# Mutating a minibinder against an Asterias contactin-associated protein

Target sequence: MTNIPPTISGQVIAVDSDPYDVNINYSIPMEQITSLIDQSTKCYQILTAECKNAKIYDGENQLAWWVSRDGARMPNWGGATTIKGCFCYATDNCVSGNRCNCGANVRASDGGRMDDRTKLPVSALHFGSAAPPKEMSYRIENLMCYTQVP

Starting binder sequence: SRKALEEFVAKFRSAASDFGPDAEYYGKELLKARSPKAALNIIKIFFLSNPNASNEKRLELYRILLPQVKGSDVEAEVKAIVAELEAAVANQ

The two are predicted to dock like this:
């Protein structure tokens, strides 16, 4: 198990502007990160949003996203990269019946593993409508890579 | 009940232990499942993340799931998955 921390690893950061854009920086060059991913059979990174009234999806409209290593806007917030929604949507487990838990006037959480080695690590985050009086914060964790046996 | 859910998740973690960090992660997600359908979907995603898992391991995990979905809208689907895997294992 090898870990590569982003410079803000584990920090809970409040979204304080609309829009909000942040680059996710790592302590080693991207070429070294890519080499680690290529040598590994599995990699994952956990991204968590805590929210009240702030949305990741508003119906089909994506308002928050992570950006892949290659600069692509990604449709998922946790789970498979083909899912247009949060992990709870992929599992039919959202508290609100929407694409995410986030968006209701109660505290909620969305997040989970991204595990597509062709898209990792997370290179940036975007939040389109999350500034106060809405509440949104995020935490991004280390890129984790390993060789699955069996 | 909460106790039954915890016992189910403990069986899952034990049976999935060879899958390393995935056993712990998907075990935690199963504790958050709000329906039998959500539990089924989480296990399907577990195997999408572990596509080389043997039919024997797939059968073991779906058999652990089966009592958890009894009486629910996904019971028939899980029974069908178990039957298909039993046949696949028998033909190896």
């Amino acid at each position: 198990m090898t870990n590569i921390p982003p410079t803000i690893s584990g920090q809970v950061i409040a979204v304080d502007s609309d829009p909000y854009d942040v680059n996710i920086n790592y302590s080693i060059p991207m070429e070294q990160i890519t080499s680690l991913i290529d040598q590994s059979t599995k990699c994952y990174q956990i991204l968590t949003a805590e929210c009240k009234n702030a949305k990741i999806y508003d119906g089909e409209n994506q308002l928050a996203w992570w950006v892949s290593r290659d600069g692509a806007r990604m449709p998922n917030w946790g789970g498979a990269t083909t899912i247009k929604g949060c992990f709870c949507y992929a599992t039919d487990n959202c508290v609100s019946g929407n694409r995410c838990n986030c968006g209701a006037n109660v505290r909620a959480s969305d997040g989970g593993r991204m595990d597509d080695r062709t898209k990792l690590p997370v290179s940036a985050l975007h939040f389109g409508s999350a500034a106060p009086p809405k509440e949104m914060s995020y935490r991004i964790e280390n890129l984790m890579c390993y060789t699955q046996v069996p | 009940s909460r106790k039954a859910l915890e016992e189910f998740v403990a069986k899952f973690r034990s049976a999935a232990s060879d899958f390393g960090p995935d056993a712990e992660y998907y075990g935690k997600e199963l504790l958050k499942a709000r329906s039998p359908k959500a539990a089924l979907n989480i296990i399907k995603i577990f195997f999408l993340s572990n596509p080389n898992a043997s039919n024997e391991k797939r059968l073991e995990l779906y058999r652990i799931l089966l009592p958890q979905v009894k009486g629910s809208d996904v019971e028939a689907e899980v029974k069908a998955i178990v039957a298909e895997l039993e046949a696949a294992v028998a033909n190896q």

The target was contactin-associated protein like 5-1-like from Asterias, possibly a single domain of it, and the binder was a 92-residue minibinder. All structures and binding effects described here came from computational prediction, not laboratory experiment.

The site included a target helix bearing F87, A90 and T91, the adjoining loop from D92 to V95, and strands bearing K42 and R113, with D115 nearby. Binder helices 2 and 3 lay against these features, and the loop between them met target N93. Each design was built on the best so far, called the reference, and compared with it.

## Design 1: F19→H

The predicted effect of F19→H on target engagement was negligible. In binder helix 1, F19 only grazed target Y146, and the more polar histidine found no stable partner. Little seemed to depend on this phenyl ring, and the starting binder remained the reference.

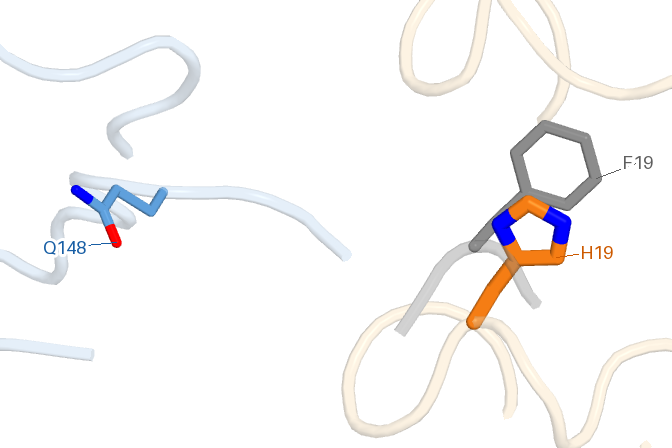
F19→H near target Q148, with the old side chain gray, the new one orange and target residues blue. These views use one predicted model apiece and draw its polar contacts as dashes; the text goes by what most predictions agree on, which may be fewer bonds.

## Design 2: F19→Q

With F19→Q, binding was expected to stay level with the reference. Glutamine exchanged the glancing contact with target Y146 for an equally faint one with P150. An aromatic ring was apparently optional at this peripheral position, and the mutation was not kept.

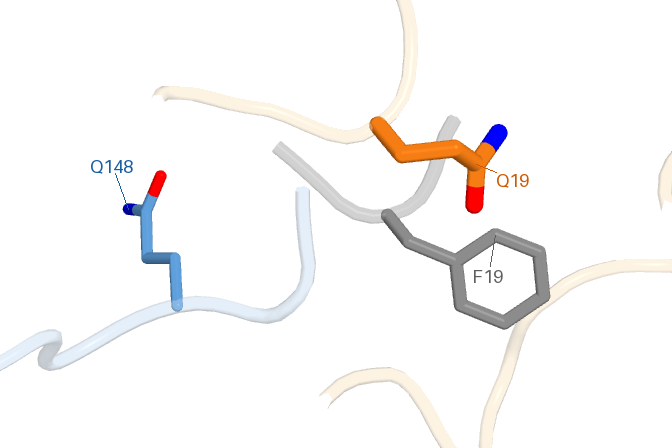
F19→Q near target Q148.

## Design 3: D22→Y

According to the model, D22→Y likely diminished binding greatly. From binder helix 2, D22 had formed salt bridges with target K42 and R113. Tyrosine packed against and hydrogen-bonded to the same residues, but carried no charge. The loss suggested that this basic patch needed an acidic partner.

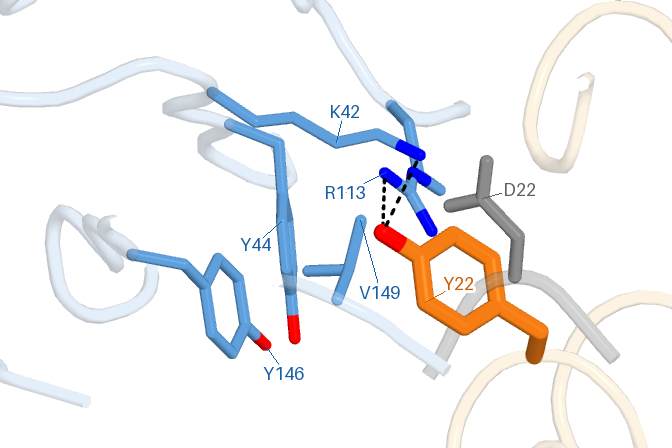
D22→Y among target K42, Y44, R113, Y146 and V149.

## Design 4: K32→Y/R34→Q

The predicted verdict on K32→Y/R34→Q was much weaker binding. At the end of binder helix 2, position 32 kept its backbone hydrogen bond to target N93. In the binder loop, Q34 also held N93, but lacked arginine's hydrogen bond to the target C94 backbone and its packing on V95. That shorter reach may have mattered, although neither mutation was tried alone.

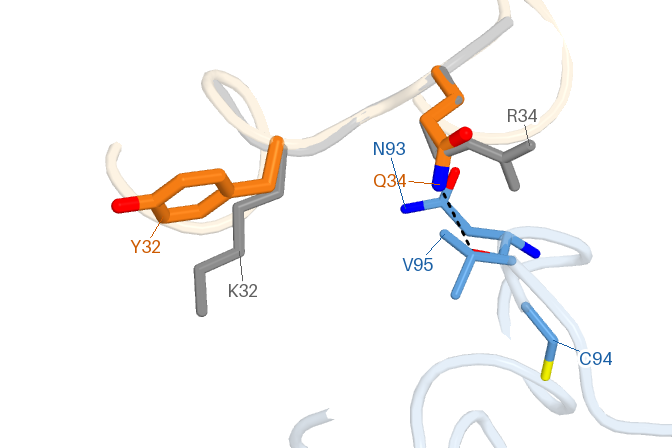
K32→Y/R34→Q beside target N93, C94 and V95.

## Design 5: Y26→F/A33→G

Y26→F/A33→G fell far below the reference in predicted binding. Losing its hydroxyl, position 26 in helix 2 went from brushing target D115 to brushing F87. In the loop, glycine gave up alanine's faint contact with target N93, and the backbones of binder K32 and R34 lost their hydrogen bonds to that residue. A more flexible loop was a possible cause, but this pair could not establish it.

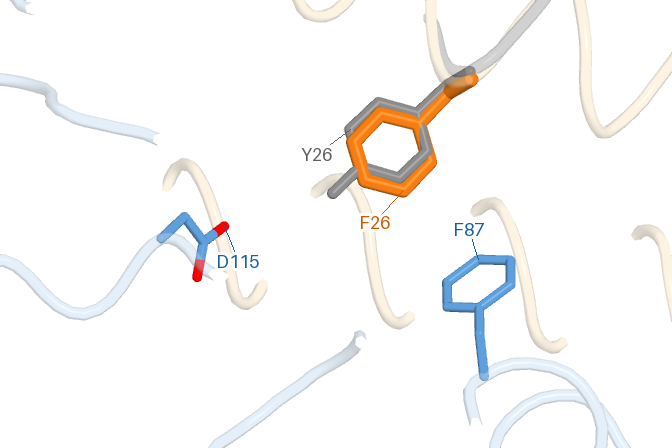
Y26→F with target F87 and D115.

## Design 6: E29→R/R34→Y

E29→R/R34→Y sharply reduced predicted target engagement. In helix 2, R29 still packed on target F87 and added a hydrogen bond to the G111 backbone. Y34 merely rested against target N93, without arginine's hydrogen bonds, and binder K32 lost its bond to N93 too. Weaker loop anchoring was plausible, though the charge reversal at 29 could also have contributed.

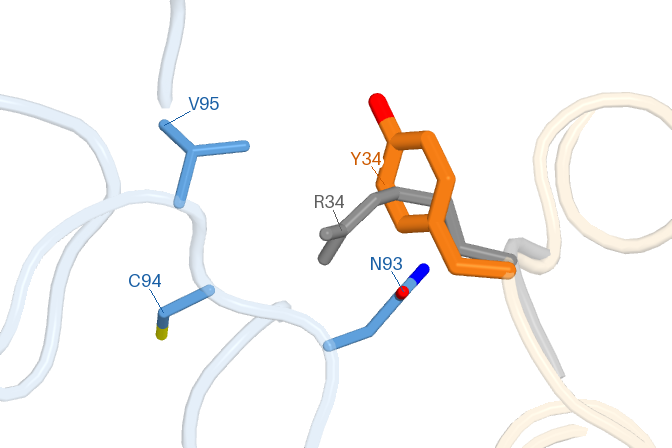
R34→Y beside target N93, C94 and V95.

## Design 7: K37→L/A38→G

With K37→L/A38→G, binding was expected to drop steeply. In helix 3, leucine preserved lysine's packing on target D92 but could not form its salt bridge. Glycine lost alanine's packing on target N93, and binder R34 no longer bonded to the backbone of N93 or C94. Lost charge pairing or glycine's poor helix propensity could each have been responsible.

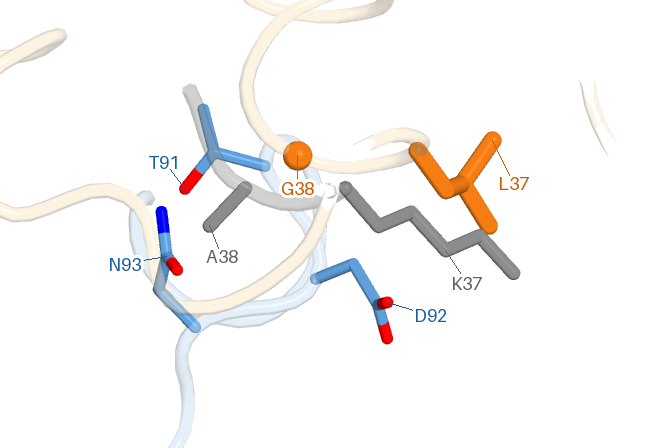
K37→L/A38→G with target T91, D92 and N93.

## Design 8: E29→F

The model indicated that E29→F likely weakened binding. Phenylalanine packed on target F87, as glutamate had, so the ring gained no new partner. Elsewhere, binder P21 lost contact with target M1 and its backbone bond to R113. The local contacts did not explain the decline.

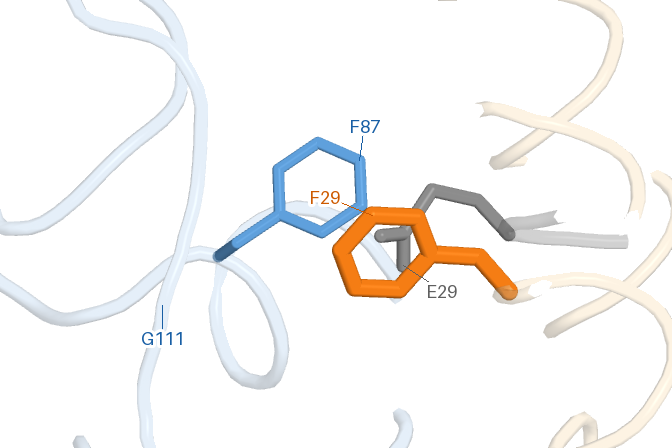
E29→F with target F87 and G111.

## Design 9: F19→Y/D22→E

The verdict on F19→Y/D22→E was improved predicted binding. Y19 packed on target P150, while E22 retained the salt bridges to K42 and R113 and also packed against R113. Binder Y26 and I42 gained packing on target R113 and F87, respectively, although binder P21 and Y25 lost hydrogen bonds to R113.

Glutamate's extra methylene may have added contact while preserving charge, but its effect could not be separated from tyrosine's. Both mutations were carried into the new reference.

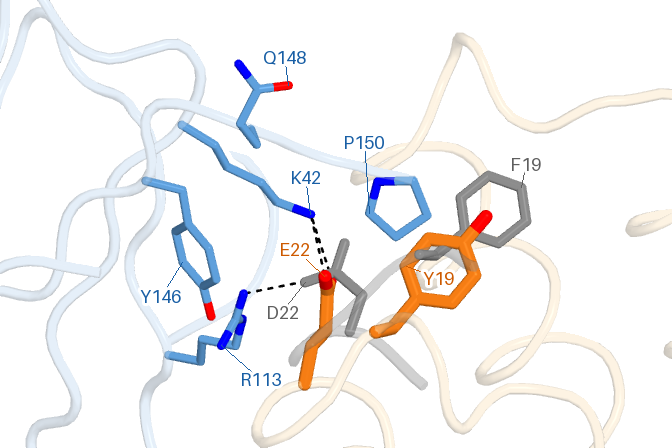
F19→Y/D22→E among target K42, R113, Y146, Q148 and P150.

## Design 10: Y25→Q

Y25→Q roughly matched the new reference in predicted binding. Like tyrosine, glutamine packed from helix 2 onto target I46 and R113, and it added a hydrogen bond to R113. This may have offset packing lost by binder Y26 and I42. The reference kept Y25.

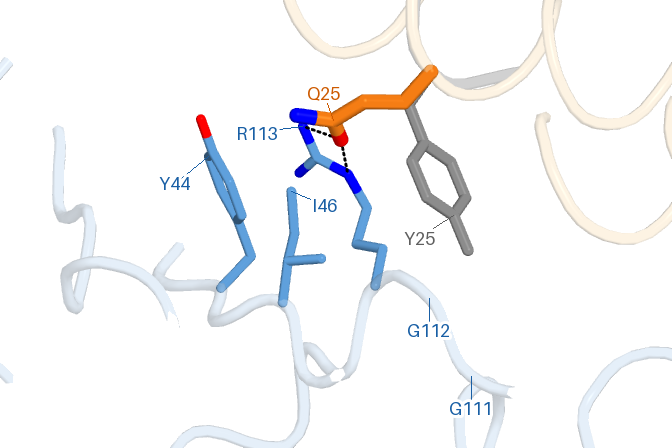
Y25→Q among target Y44, I46, G111, G112 and R113.

## Design 11: Y26→D/S49→W

The predicted effect of Y26→D/S49→W on engagement was a large reduction. D26 formed a salt bridge with target R113 but gave up tyrosine's packing on F87 and R113. At the end of helix 3, W49 kept hydrogen bonds to target K42 and D115 and added packing on G79 and D115. Lost aromatic packing or tryptophan's bulk may have outweighed these additions.

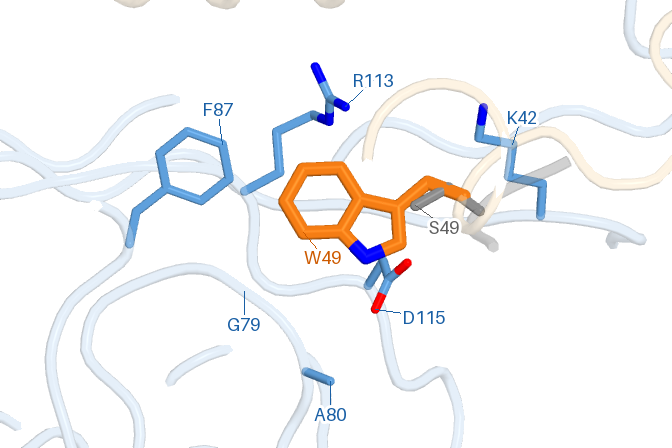
S49→W among target K42, G79, A80, F87, R113 and D115.

## Design 12: A33→G

With A33→G alone, binding was expected to decrease greatly. Alanine had only brushed target N93, yet its replacement cost the neighboring binder residues K32 and R34 their hydrogen bonds to N93. This echoed Design 5 and suggested that alanine held the loop in a shape that glycine's backbone freedom disrupted.

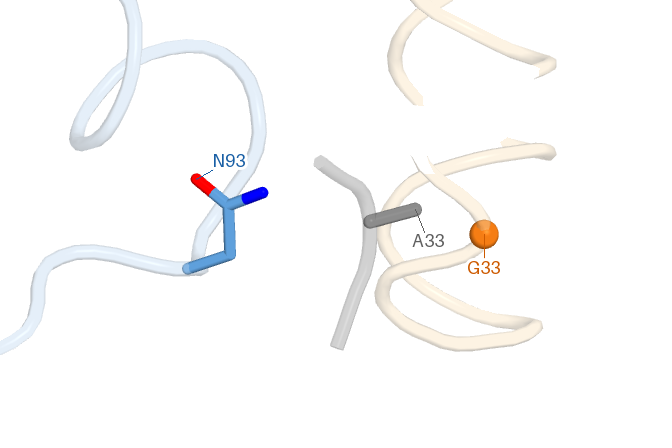
A33→G beside target N93.

## Design 13: Y25→R

According to the model, Y25→R likely weakened binding severely. Arginine still packed on target I46 but no longer on R113, and binder Y26 and I42 lost contact with target F87. Since neutral glutamine had been tolerated despite the same F87 losses, repulsion from target R113 was the likelier explanation.

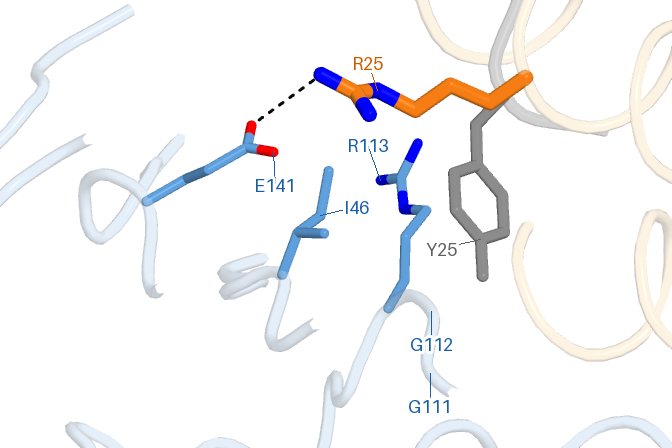
Y25→R among target I46, G111, G112, R113 and E141.

## Design 14: Y26→M

The verdict on Y26→M was poorer predicted binding. Methionine kept the packing on target F87 but not on R113, and binder S49 lost its backbone bond to target K42 while gaining a bond to R113. A flexible chain perhaps filled this space less well than tyrosine's flat ring.

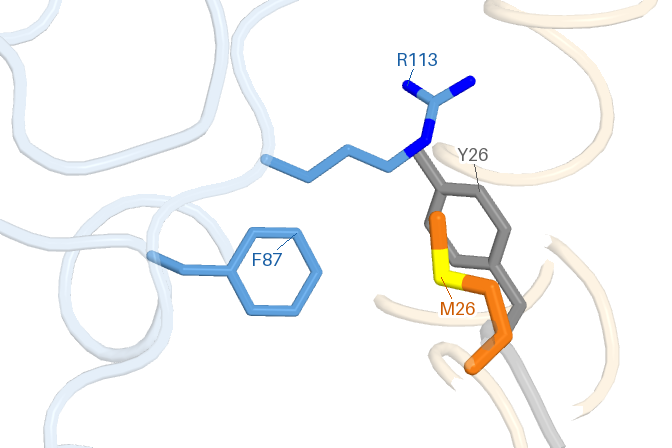
Y26→M with target F87 and R113.

## Design 15: S49→K

S49→K outperformed the reference in predicted binding. Lysine kept the backbone bond to target K42 and replaced serine's hydrogen bond to D115 with a salt bridge and packing. Binder D18 and P21 also gained contacts, while Y25, Y26 and I42 lost some. Pairing a long, positive side chain with the target's acid probably drove the gain, and the mutation was kept.

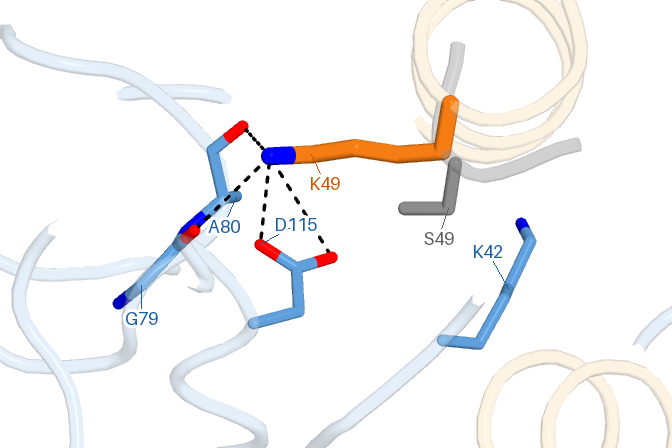
S49→K among target K42, G79, A80 and D115.

## The final design

The best design overall carried F19→Y/D22→E/S49→K. Its predicted binding was far better than that of the starting binder, and its interface was modelled with confidence.

Final binder sequence: SRKALEEFVAKFRSAASDYGPEAEYYGKELLKARSPKAALNIIKIFFLKNPNASNEKRLELYRILLPQVKGSDVEAEVKAIVAELEAAVANQ

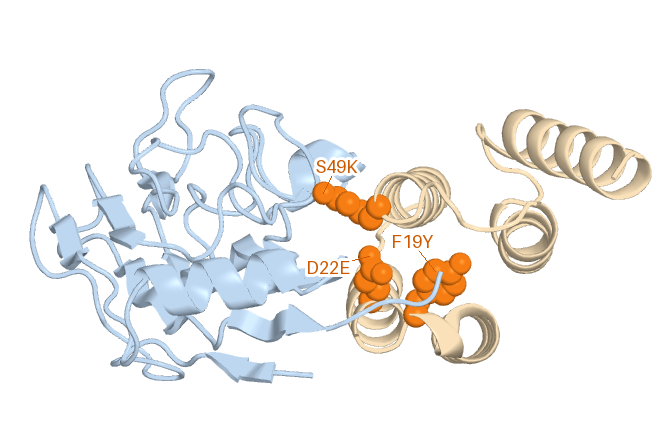
The final complex, with the target pale blue, the binder pale orange and side chains that differ from the start as orange spheres.

## What the target wants from a binder

The predictions favored complementary charges: an acid at binder position 22 facing target K42 and R113, and lysine at 49 facing D115. Around target F87, they favored keeping binder Y26 and E29. Position 25 accepted neutral tyrosine or glutamine, and peripheral position 19 tolerated varied side chains.

At the target's D92–V95 loop, the predictions favored alanine at binder position 33. Binder R34, K37 and A38 also seemed worth preserving, though they were only mutated in pairs. Binder P21, N41, I42 and I45 supplied further contacts but went untested.

The changes to avoid, on these predictions, were tyrosine in place of the acid at 22, arginine at 25, methionine at 26, phenylalanine at 29 and glycine at 33.